Mutating a nanobody against ApaG

The target is ApaG, a protein associated with Co2+ and Mg2+ efflux.

Target sequence: MVQQVTNGIKISAKSTYNGILQQNNQLYYSFNYYISIENESQDTVKLTRRFWTIYDSLSNIDFVEGEGVVGQTPILRPKDQYTYRSNCFLSSTFGAMKGFYKMIDIHTQEEFLVAIPTFQLTTTPSLN

Starting nanobody, numbered sequentially along its chain: EVQLLESGGGEVQPGGSLRLSCAASGFTISSEAVSWYRQAPGKQREWVSVIYSDGSTYYAESVKGRFTISRDNAKNTLYLQMSSLRAEDTAVYYCAKYDEEEESMIRYWGQGTLVTVKP

In silico complex, binder last:
């Protein structure tokens, strides 16, 4: 598990390998990733957009952008925590994800970015 | 339905220029990241450039300084201005986006447009 704090917002990320998926004669490696967002600031903030960069060791960098996370635009008051799980498919057994969230301070309407720390996607579990 | 239609490919001499277009329908290109990819014969598809909803742009190192990604929001169209073209730029060029509702690798691709840089 990796963590990073931006403007008092703590992002924690980890992943697990979830098996193989075959789609349209193509083999993919499925990974679950788990994100925890904790508001350690004194402000109330809303997560409005997500931005992902996805590295696949054999071929591609891919980019995903969208509204919210898992169909939600959560509001986090001071000390609130929001946790979600989603998935990512790679064409290889090793890659990485990084990105950021766009957040808005509910009171000031100021927008800011919160970094998501880079985490690895691998089929090889840690032995320790 | 999300659809992407590339055009503007053709033959060009080394050092020449082309502008590729990608007409989008079924989504608003200014609301999410959209990208260019290319695939040379016998090779895997590779990323070329991306433009995010906020207008920020990024490029693969092999094209940085020579290619410019842009969009026309009124026409819902993505562009790739290519200059100082080299033989290694010969490829079919695709525009693409992810299916943001599923958080999956299922991407929407166009049919592609061929760029040939003569040796």
């Amino acid at each position: 598990m990796v963590q990073q704090v931006t403007n008092g917002i703590k992002i924690s990320a980890k992943s697990t390998y979830n098996g193989i998926l075959q789609q349209n004669n193509q083999l993919y490696y499925s990974f679950n990733y788990y994100i925890s967002i904790e508001n350690e600031s004194q402000d109330t903030v809303k997560l409005t957009r997500r931005f992902w960069t996805i590295y696949d060791s054999l071929s591609n960098i891919d980019f995903v952008e969208g509204e919210g996370v898992v169909g939600q635009t959560p509001i986090l008051r001071p000390k609130d925590q929001y946790t979600y799980r989603s998935n990512c498919f790679l064409s290889s057994t090793f890659g990485a994800m990084k990105g950021f969230y766009k957040m808005i301070d509910i009171h000031t309407q100021e927008e800011f970015l919160v970094a998501i720390p880079t985490f690895q996607l691998t089929t090889t579990p840690s032995l320790n | 339905e999300v659809q992407l239609l590339e055009s503007g490919g053709g033959e060009v001499q080394p050092g020449g220029s082309l502008r590729l277009s990608c007409a989008a329908s079924g989504f608003t290109i200014s609301s999410e990241a959209v990208s260019w990819y290319r695939q040379a014969p016998g090779k895997q598809r590779e990323w070329v450039s991306v433009i995010y909803s906020d207008g920020s742009t990024y490029y693969a190192e092999s094209v940085k300084g020579r290619f410019t990604i842009s969009r026309d929001n009124a026409k819902n169209t993505l562009y790739l201005q290519m200059s100082s073209l080299r033989a290694e730029d010969t490829a079919v060029y695709y525009c693409a986006k992810y299916d943001e509702e599923e958080e999956s690798m299922i991407r929407y691709w166009g049919q592609g447009t061929l760029v040939t840089v003569k040796p």

Every structure and binding effect described here is inferred by computation, and none has been measured.

1. Q: How do the nanobody mutations A33K and S35Q affect the thermodynamic favourability of binding? A: It is predicted to fall sharply. In the parent sequence, CDR1 residue A33 hydrogen-bonds through its backbone to target E65, while S35 grazes target F63. Longer side chains may crowd this close approach, but the mutant cannot be placed reliably, so its contacts are unknown.

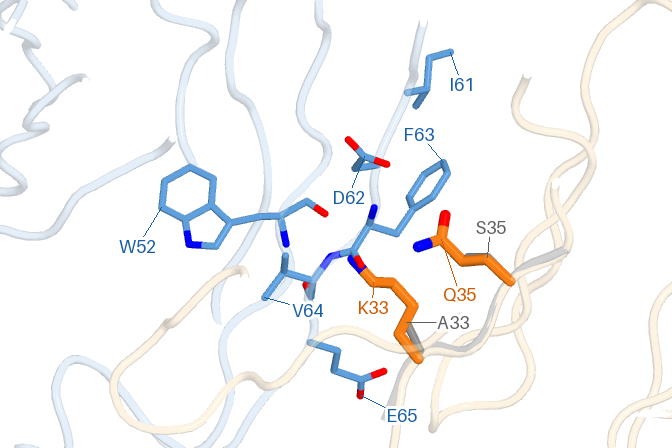
A33K and S35Q laid onto the parent's pose near target F63 and E65, with old side chains gray, new ones orange and target residues blue. Here and below, any dashes link polar atoms that lie close in one sampled model; some don't hold up in repeat predictions, and the text doesn't count them.

2. Q: Do S53K, E100P and E103K compromise binding? A: Yes, severely, according to the prediction. In the parent, S53 hydrogen-bonds to target E65, and target R50 receives a backbone hydrogen bond from binder E100 and a salt bridge from binder E103. No trustworthy pose emerges for the mutant. Proline could distort CDR3, and lysine at 103 would put a positive charge near the arginine.

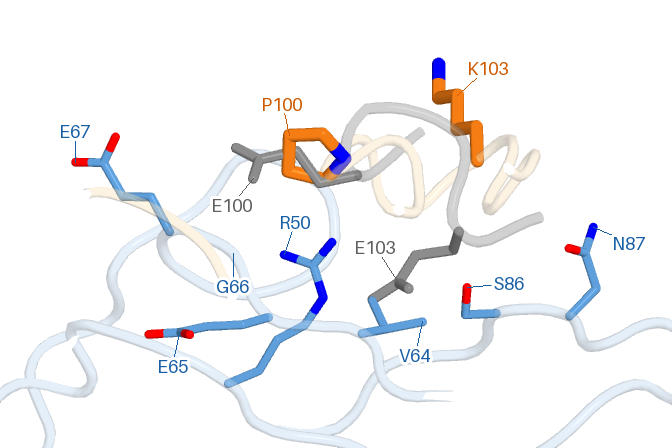
E103K and E100P overlaid on the parent's pose, near target R50, G66 and N87.

3. Q: Where does the mutant with S35A, Y52N and E103L belong: stronger binder, weaker binder or no change? A: A much weaker predicted binder. It gives up the aromatic ring that lies against target F51 and F63, and the charge that pairs with target R50. Either loss may outweigh the change at lightly engaged binder position 35, though the new arrangement is uncertain.

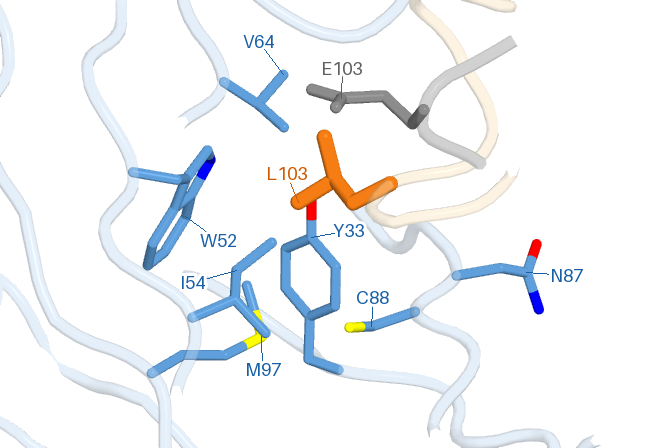
E103L, shown with target Y33, W52, I54 and V64.

4. Q: What do Y52S and S104E do to the favourability of binding? A: Computed favourability drops steeply. Serine is probably too small to replace the tyrosine against target F51 and F63. Binder position 104, which only brushes target F89, also acquires a charge. Without a dependable structure of the mutant complex, both explanations remain conjecture.

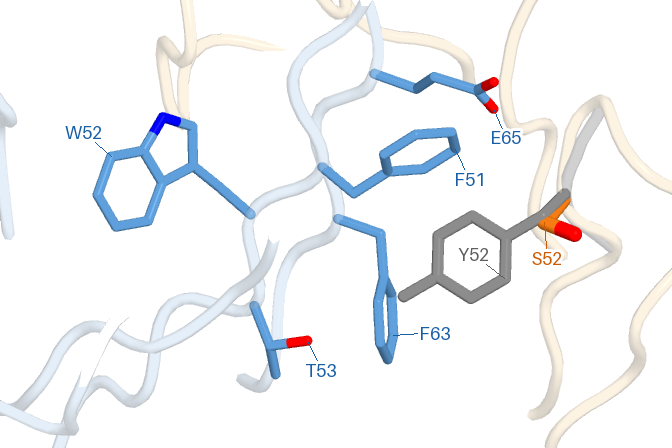
Y52S superimposed on the parent's pose, beside target F51 and F63.

5. Q: Is binding compromised by S31I, S53D and E102D? A: Yes, it is expected to suffer badly. In the parent, the S31 backbone bonds to target R49, S53 bonds to target E65, and E102 skims target N87. Aspartate at 53 would swap a hydroxyl donor for a negative charge facing glutamate. Repulsion is plausible, but the mutant's pose is unresolved.

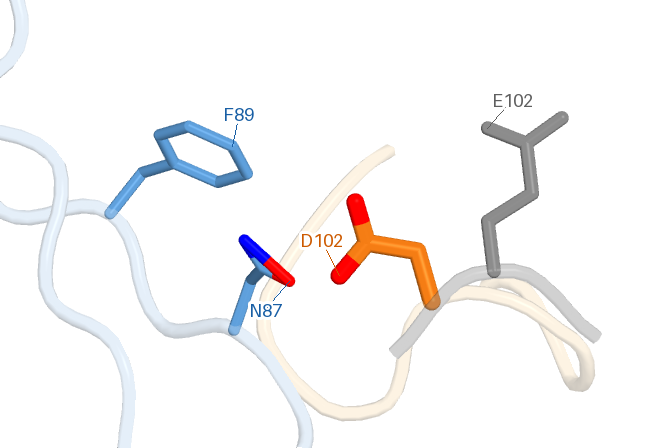
E102D, shown with target N87 and F89.

6. Q: Stronger, weaker or unchanged: what follows from A33Y, V50L and R107T? A: Far weaker predicted binding. Binder A33 and V50 sit against target E65 and F63, respectively, and enlarging them may cause crowding. Threonine also cannot reproduce the salt bridge from binder R107 to target D62. The modelled complex is too uncertain to show what replaces these contacts.

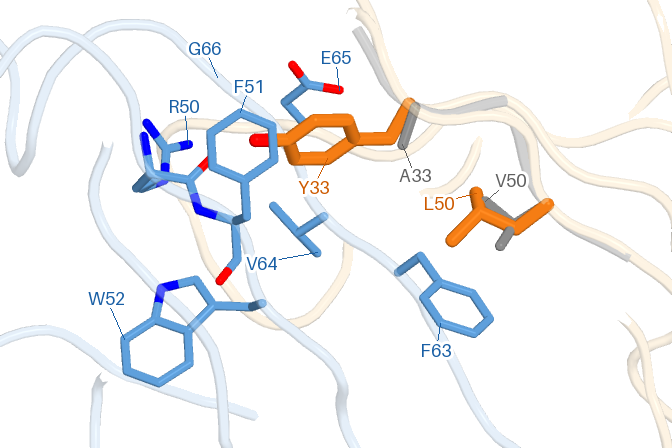
A33Y and V50L laid onto the parent's pose, near target F63, V64 and E65.

7. Q: How does the favourability of binding respond to V50D, Y52S and R107Y? A: It goes down a long way in the prediction. The parent covers target F63 with V50 and Y52, and pairs R107 with target D62. The mutant has no credible placement, but an acid and a small polar residue seem poor partners for a phenyl ring, and tyrosine lacks arginine's charge.

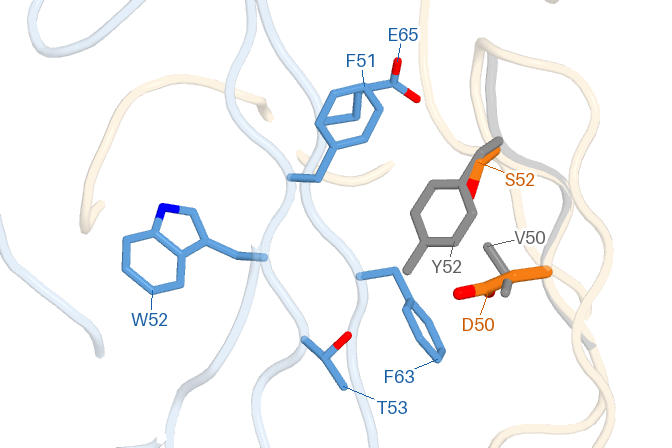
Y52S and V50D overlaid on the parent's pose, beside target F51 and F63.

8. Q: Do V50W and I106Y impair binding? A: Yes, predicted binding is greatly impaired. Binder V50 rests on target F63, whereas binder I106 hardly reaches target Q23. Tryptophan keeps position 50 hydrophobic but may be too bulky. With no reliable pose and two simultaneous mutations, the cause stays open.

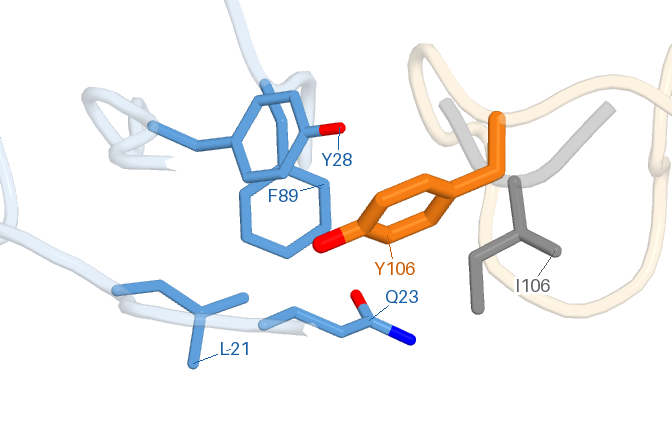
I106Y set on the parent's pose, near target Q23, Y28 and F89.

9. Q: Do A33Y, S35M and S53R make a stronger binder, a weaker one or no difference? A: A far weaker one, by prediction. Three small binder residues facing target F63 and E65 all grow. Their new contacts cannot be established, but the bulk could disrupt the hydrogen bonds that A33 and S53 make to that glutamate. The starting nanobody remains the parent sequence.

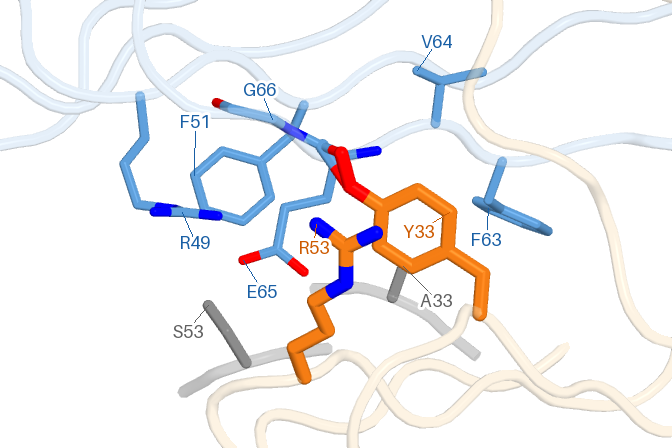
A33Y and S53R, shown with target R49, F63 and E65.

10. Q: How is the thermodynamic favourability of binding affected by Y52F, Y58K and I106F? A: It is predicted to rise greatly, and this mutant becomes the parent sequence. Binder F52 keeps the ring contacts with target F51 and F63 and adds target E65. K58 lies against target F63, where the tyrosine had no steady contact. In CDR3, F106 packs against target Q23 and F89, whereas isoleucine only grazed the former. Broader packing probably explains the gain, though no single mutation can be credited. It comes despite binder E32 loosening from target E65, binder M105 leaving target Y28, and binder E100 losing its backbone bond to target R50.

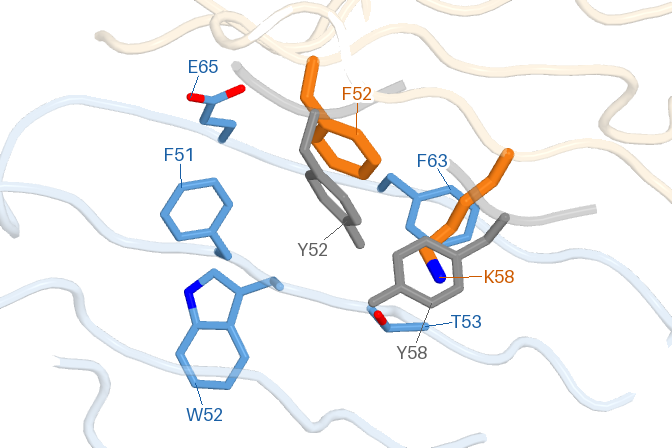
Y52F and Y58K, shown with target F51, F63 and E65.

11. Q: Do E32T, Y98R and E101K compromise binding? A: No, predicted binding is about the same. Like the tyrosine, binder R98 packs against target I54, D62 and V64. It trades a hydrogen bond to target D62 for a salt bridge and also bonds to the backbone of target F89. Binder T32 gains a bond to the target E65 backbone, while K101 merely brushes target R50. The extra contacts bring no clear advantage, so the parent sequence stays.

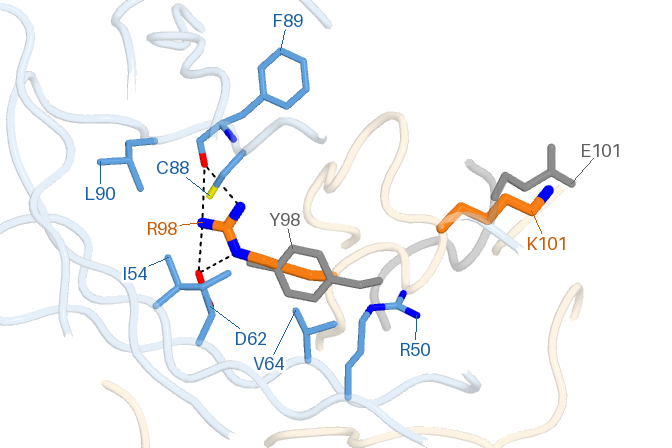
Y98R and E101K, shown with target R50, D62 and F89.

12. Q: Which bin takes S53H with E100W: stronger, weaker or no change? A: Much weaker, as modelled. Binder H53 packs against target R49 and E65 and retains the backbone bond to the latter, but serine's side-chain bond is gone. Binder W100, like the glutamate, makes only glancing contacts. The pose shifts, perhaps to accommodate the larger rings.

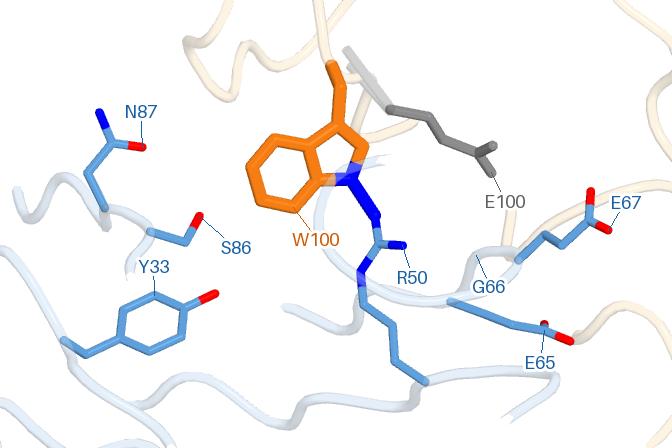
E100W, shown with target Y33, R50, S86 and N87.

13. Q: What happens to the favourability of binding with F52P, E100Q and E103D? A: It is computed to fall heavily. Binder P52 loses the packing against target F51 and F63 and scarcely reaches target E65. Binder Q100 gains a backbone bond to target R50, and position 103 stays loosely beside target S86 and N87. Losing the aromatic ring is therefore the likeliest cause.

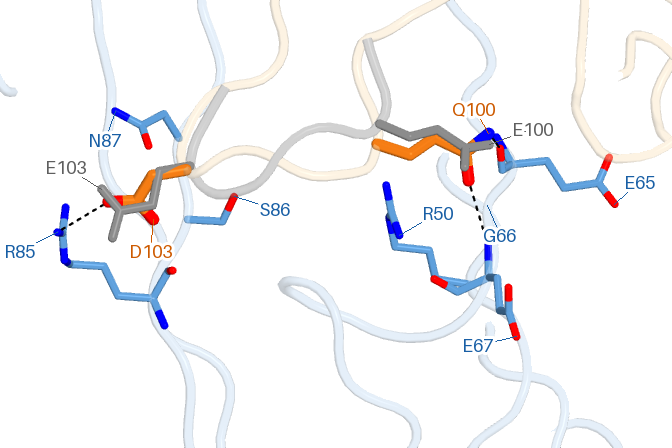
E103D and E100Q, shown with target R50, G66, S86 and N87.

14. Q: Is binding impaired by E32Y, A33L and S53E? A: Yes, the predicted loss is large. Binder L33 packs along target F63, V64 and E65 but loses alanine's backbone bond, and Y32 finds no steady partner. Binder E53 forms a salt bridge with target R49, yet puts a negative charge beside target E65, where serine donated a hydrogen bond. Bonds from binder S31 and Y98 disappear too. Repulsion and lost bonds appear to outweigh the new contacts.

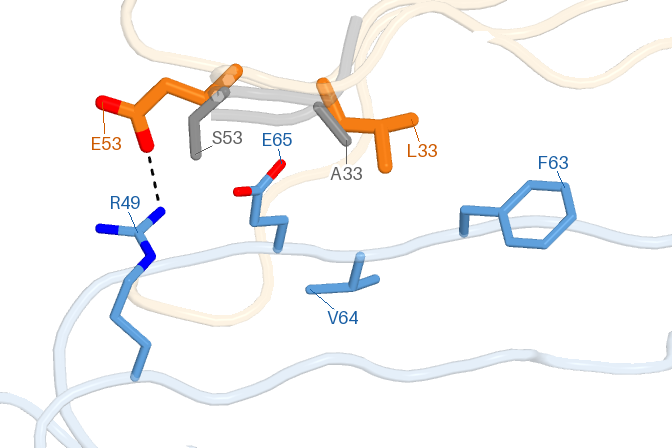
S53E and A33L, shown with target R49, F63, V64 and E65.

15. Q: Is the mutant with K58Y, Y98F and E100R a stronger binder, a weaker one or unchanged? A: Weaker, the prediction says. Restoring binder Y58 gives up a contact with target F63. Binder F98 lacks the hydroxyl that bonded to target D62, and of its packing partners only target V64 remains. Binder R100 just grazes target R50. The losses at 58 and 98 may both contribute.

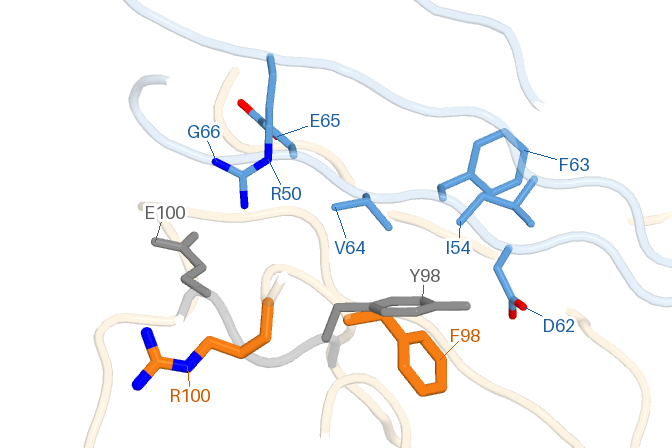
Y98F and E100R, shown with target R50, I54, D62 and V64.

16. Q: How do E32L and E103G affect the thermodynamic favourability of binding? A: It is predicted to go up, and both mutations join the parent sequence. Binder E103 only skimmed target S86 and N87, whereas G103 hydrogen-bonds to both through its backbone. Binder E100 now forms a salt bridge with target R50 and a hydrogen bond with target S86. Glycine's small size and flexibility may let CDR3 settle against this strand. Binder position 32 stays peripheral, although its contribution is not isolated.

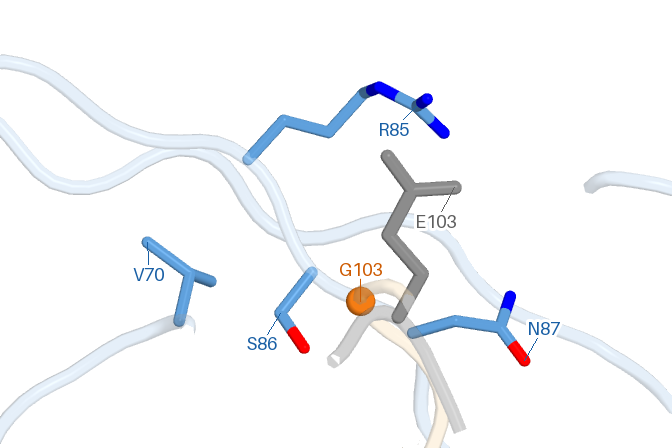
E103G, shown with target V70, S86 and N87.

17. Q: Do Y98E, G103H and R107T compromise binding? A: Yes, modelled binding is severely compromised. Target D62 loses its hydrogen bond from binder Y98 and its salt bridge from binder R107, and now faces the like charge of E98. Binder H103 loses glycine's bonds to target S86 and N87, and the backbone bond from binder M105 to target N87 also goes. Two polar anchors seem to give way together.

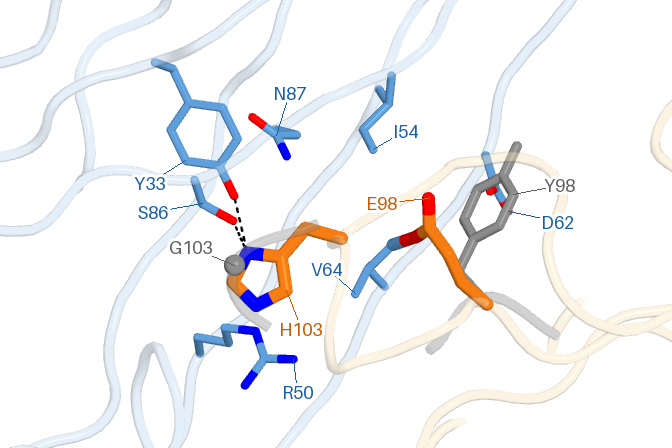
Y98E and G103H, shown with target D62, V64, S86 and N87.

18. Q: Stronger binder, weaker binder or no change: where do E100Y and R107K fall? A: Predicted weaker. Binder Y100 still rests against target R50, but without the salt bridge or the hydrogen bond to target S86. Binder K107 keeps the salt bridge to target D62 and loses arginine's bond to the target F89 backbone. Backbone bonds from binder R45 and M105 vanish as well, and new packing against target C88 and F89 apparently cannot compensate.

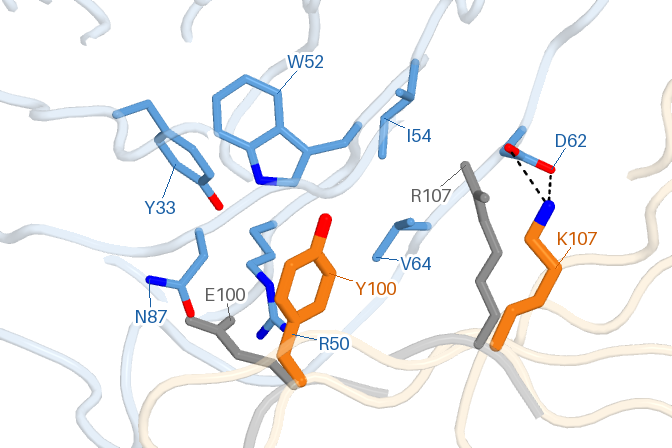
E100Y and R107K, shown with target R50, D62 and N87.

The best design overall is mutant 16, predicted to bind far better than the start. It carries E32L, Y52F, Y58K, E103G and I106F.

Final sequence: EVQLLESGGGEVQPGGSLRLSCAASGFTISSLAVSWYRQAPGKQREWVSVIFSDGSTKYAESVKGRFTISRDNAKNTLYLQMSSLRAEDTAVYYCAKYDEEEGSMFRYWGQGTLVTVKP

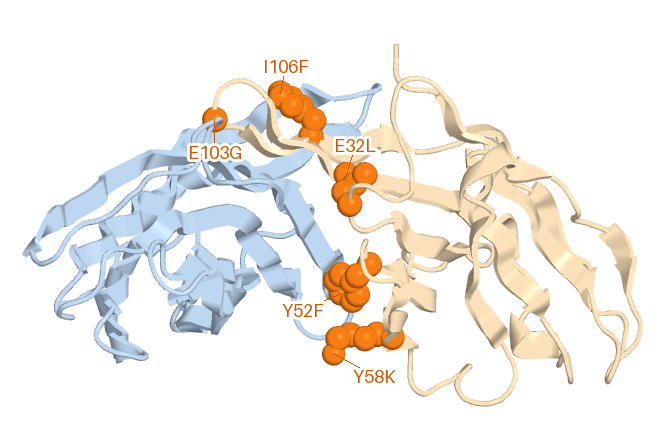
The whole final complex, with the target pale blue, the binder pale orange and side chains that differ from the start as orange spheres.

What, then, does ApaG want from a binder? The predictions favour nonpolar cover for target F63, supplied by binder W47, V50, F52 and the long side chain of K58, with the ring at 52 also reaching target F51. Beside target E65, they favour small binder residues, A33 and S53, that preserve close hydrogen bonds. Target D62 suits hydrogen-bond donors and positive charge, here binder Y37, Y98 and R107, with arginine at 98 tolerated in one combination.

Elsewhere in CDR3, the predictions favour an acid at 100 for target R50, glycine at 103 for backbone bonds to target S86 and N87, and hydrophobic M105 and F106 against target I54 and F89, respectively. They disfavour mutants that enlarge binder positions 33, 50 or 53, remove the ring at 52, or place acids beside target D62 or E65. Because every mutant combines several changes, each of these preferences is an inference.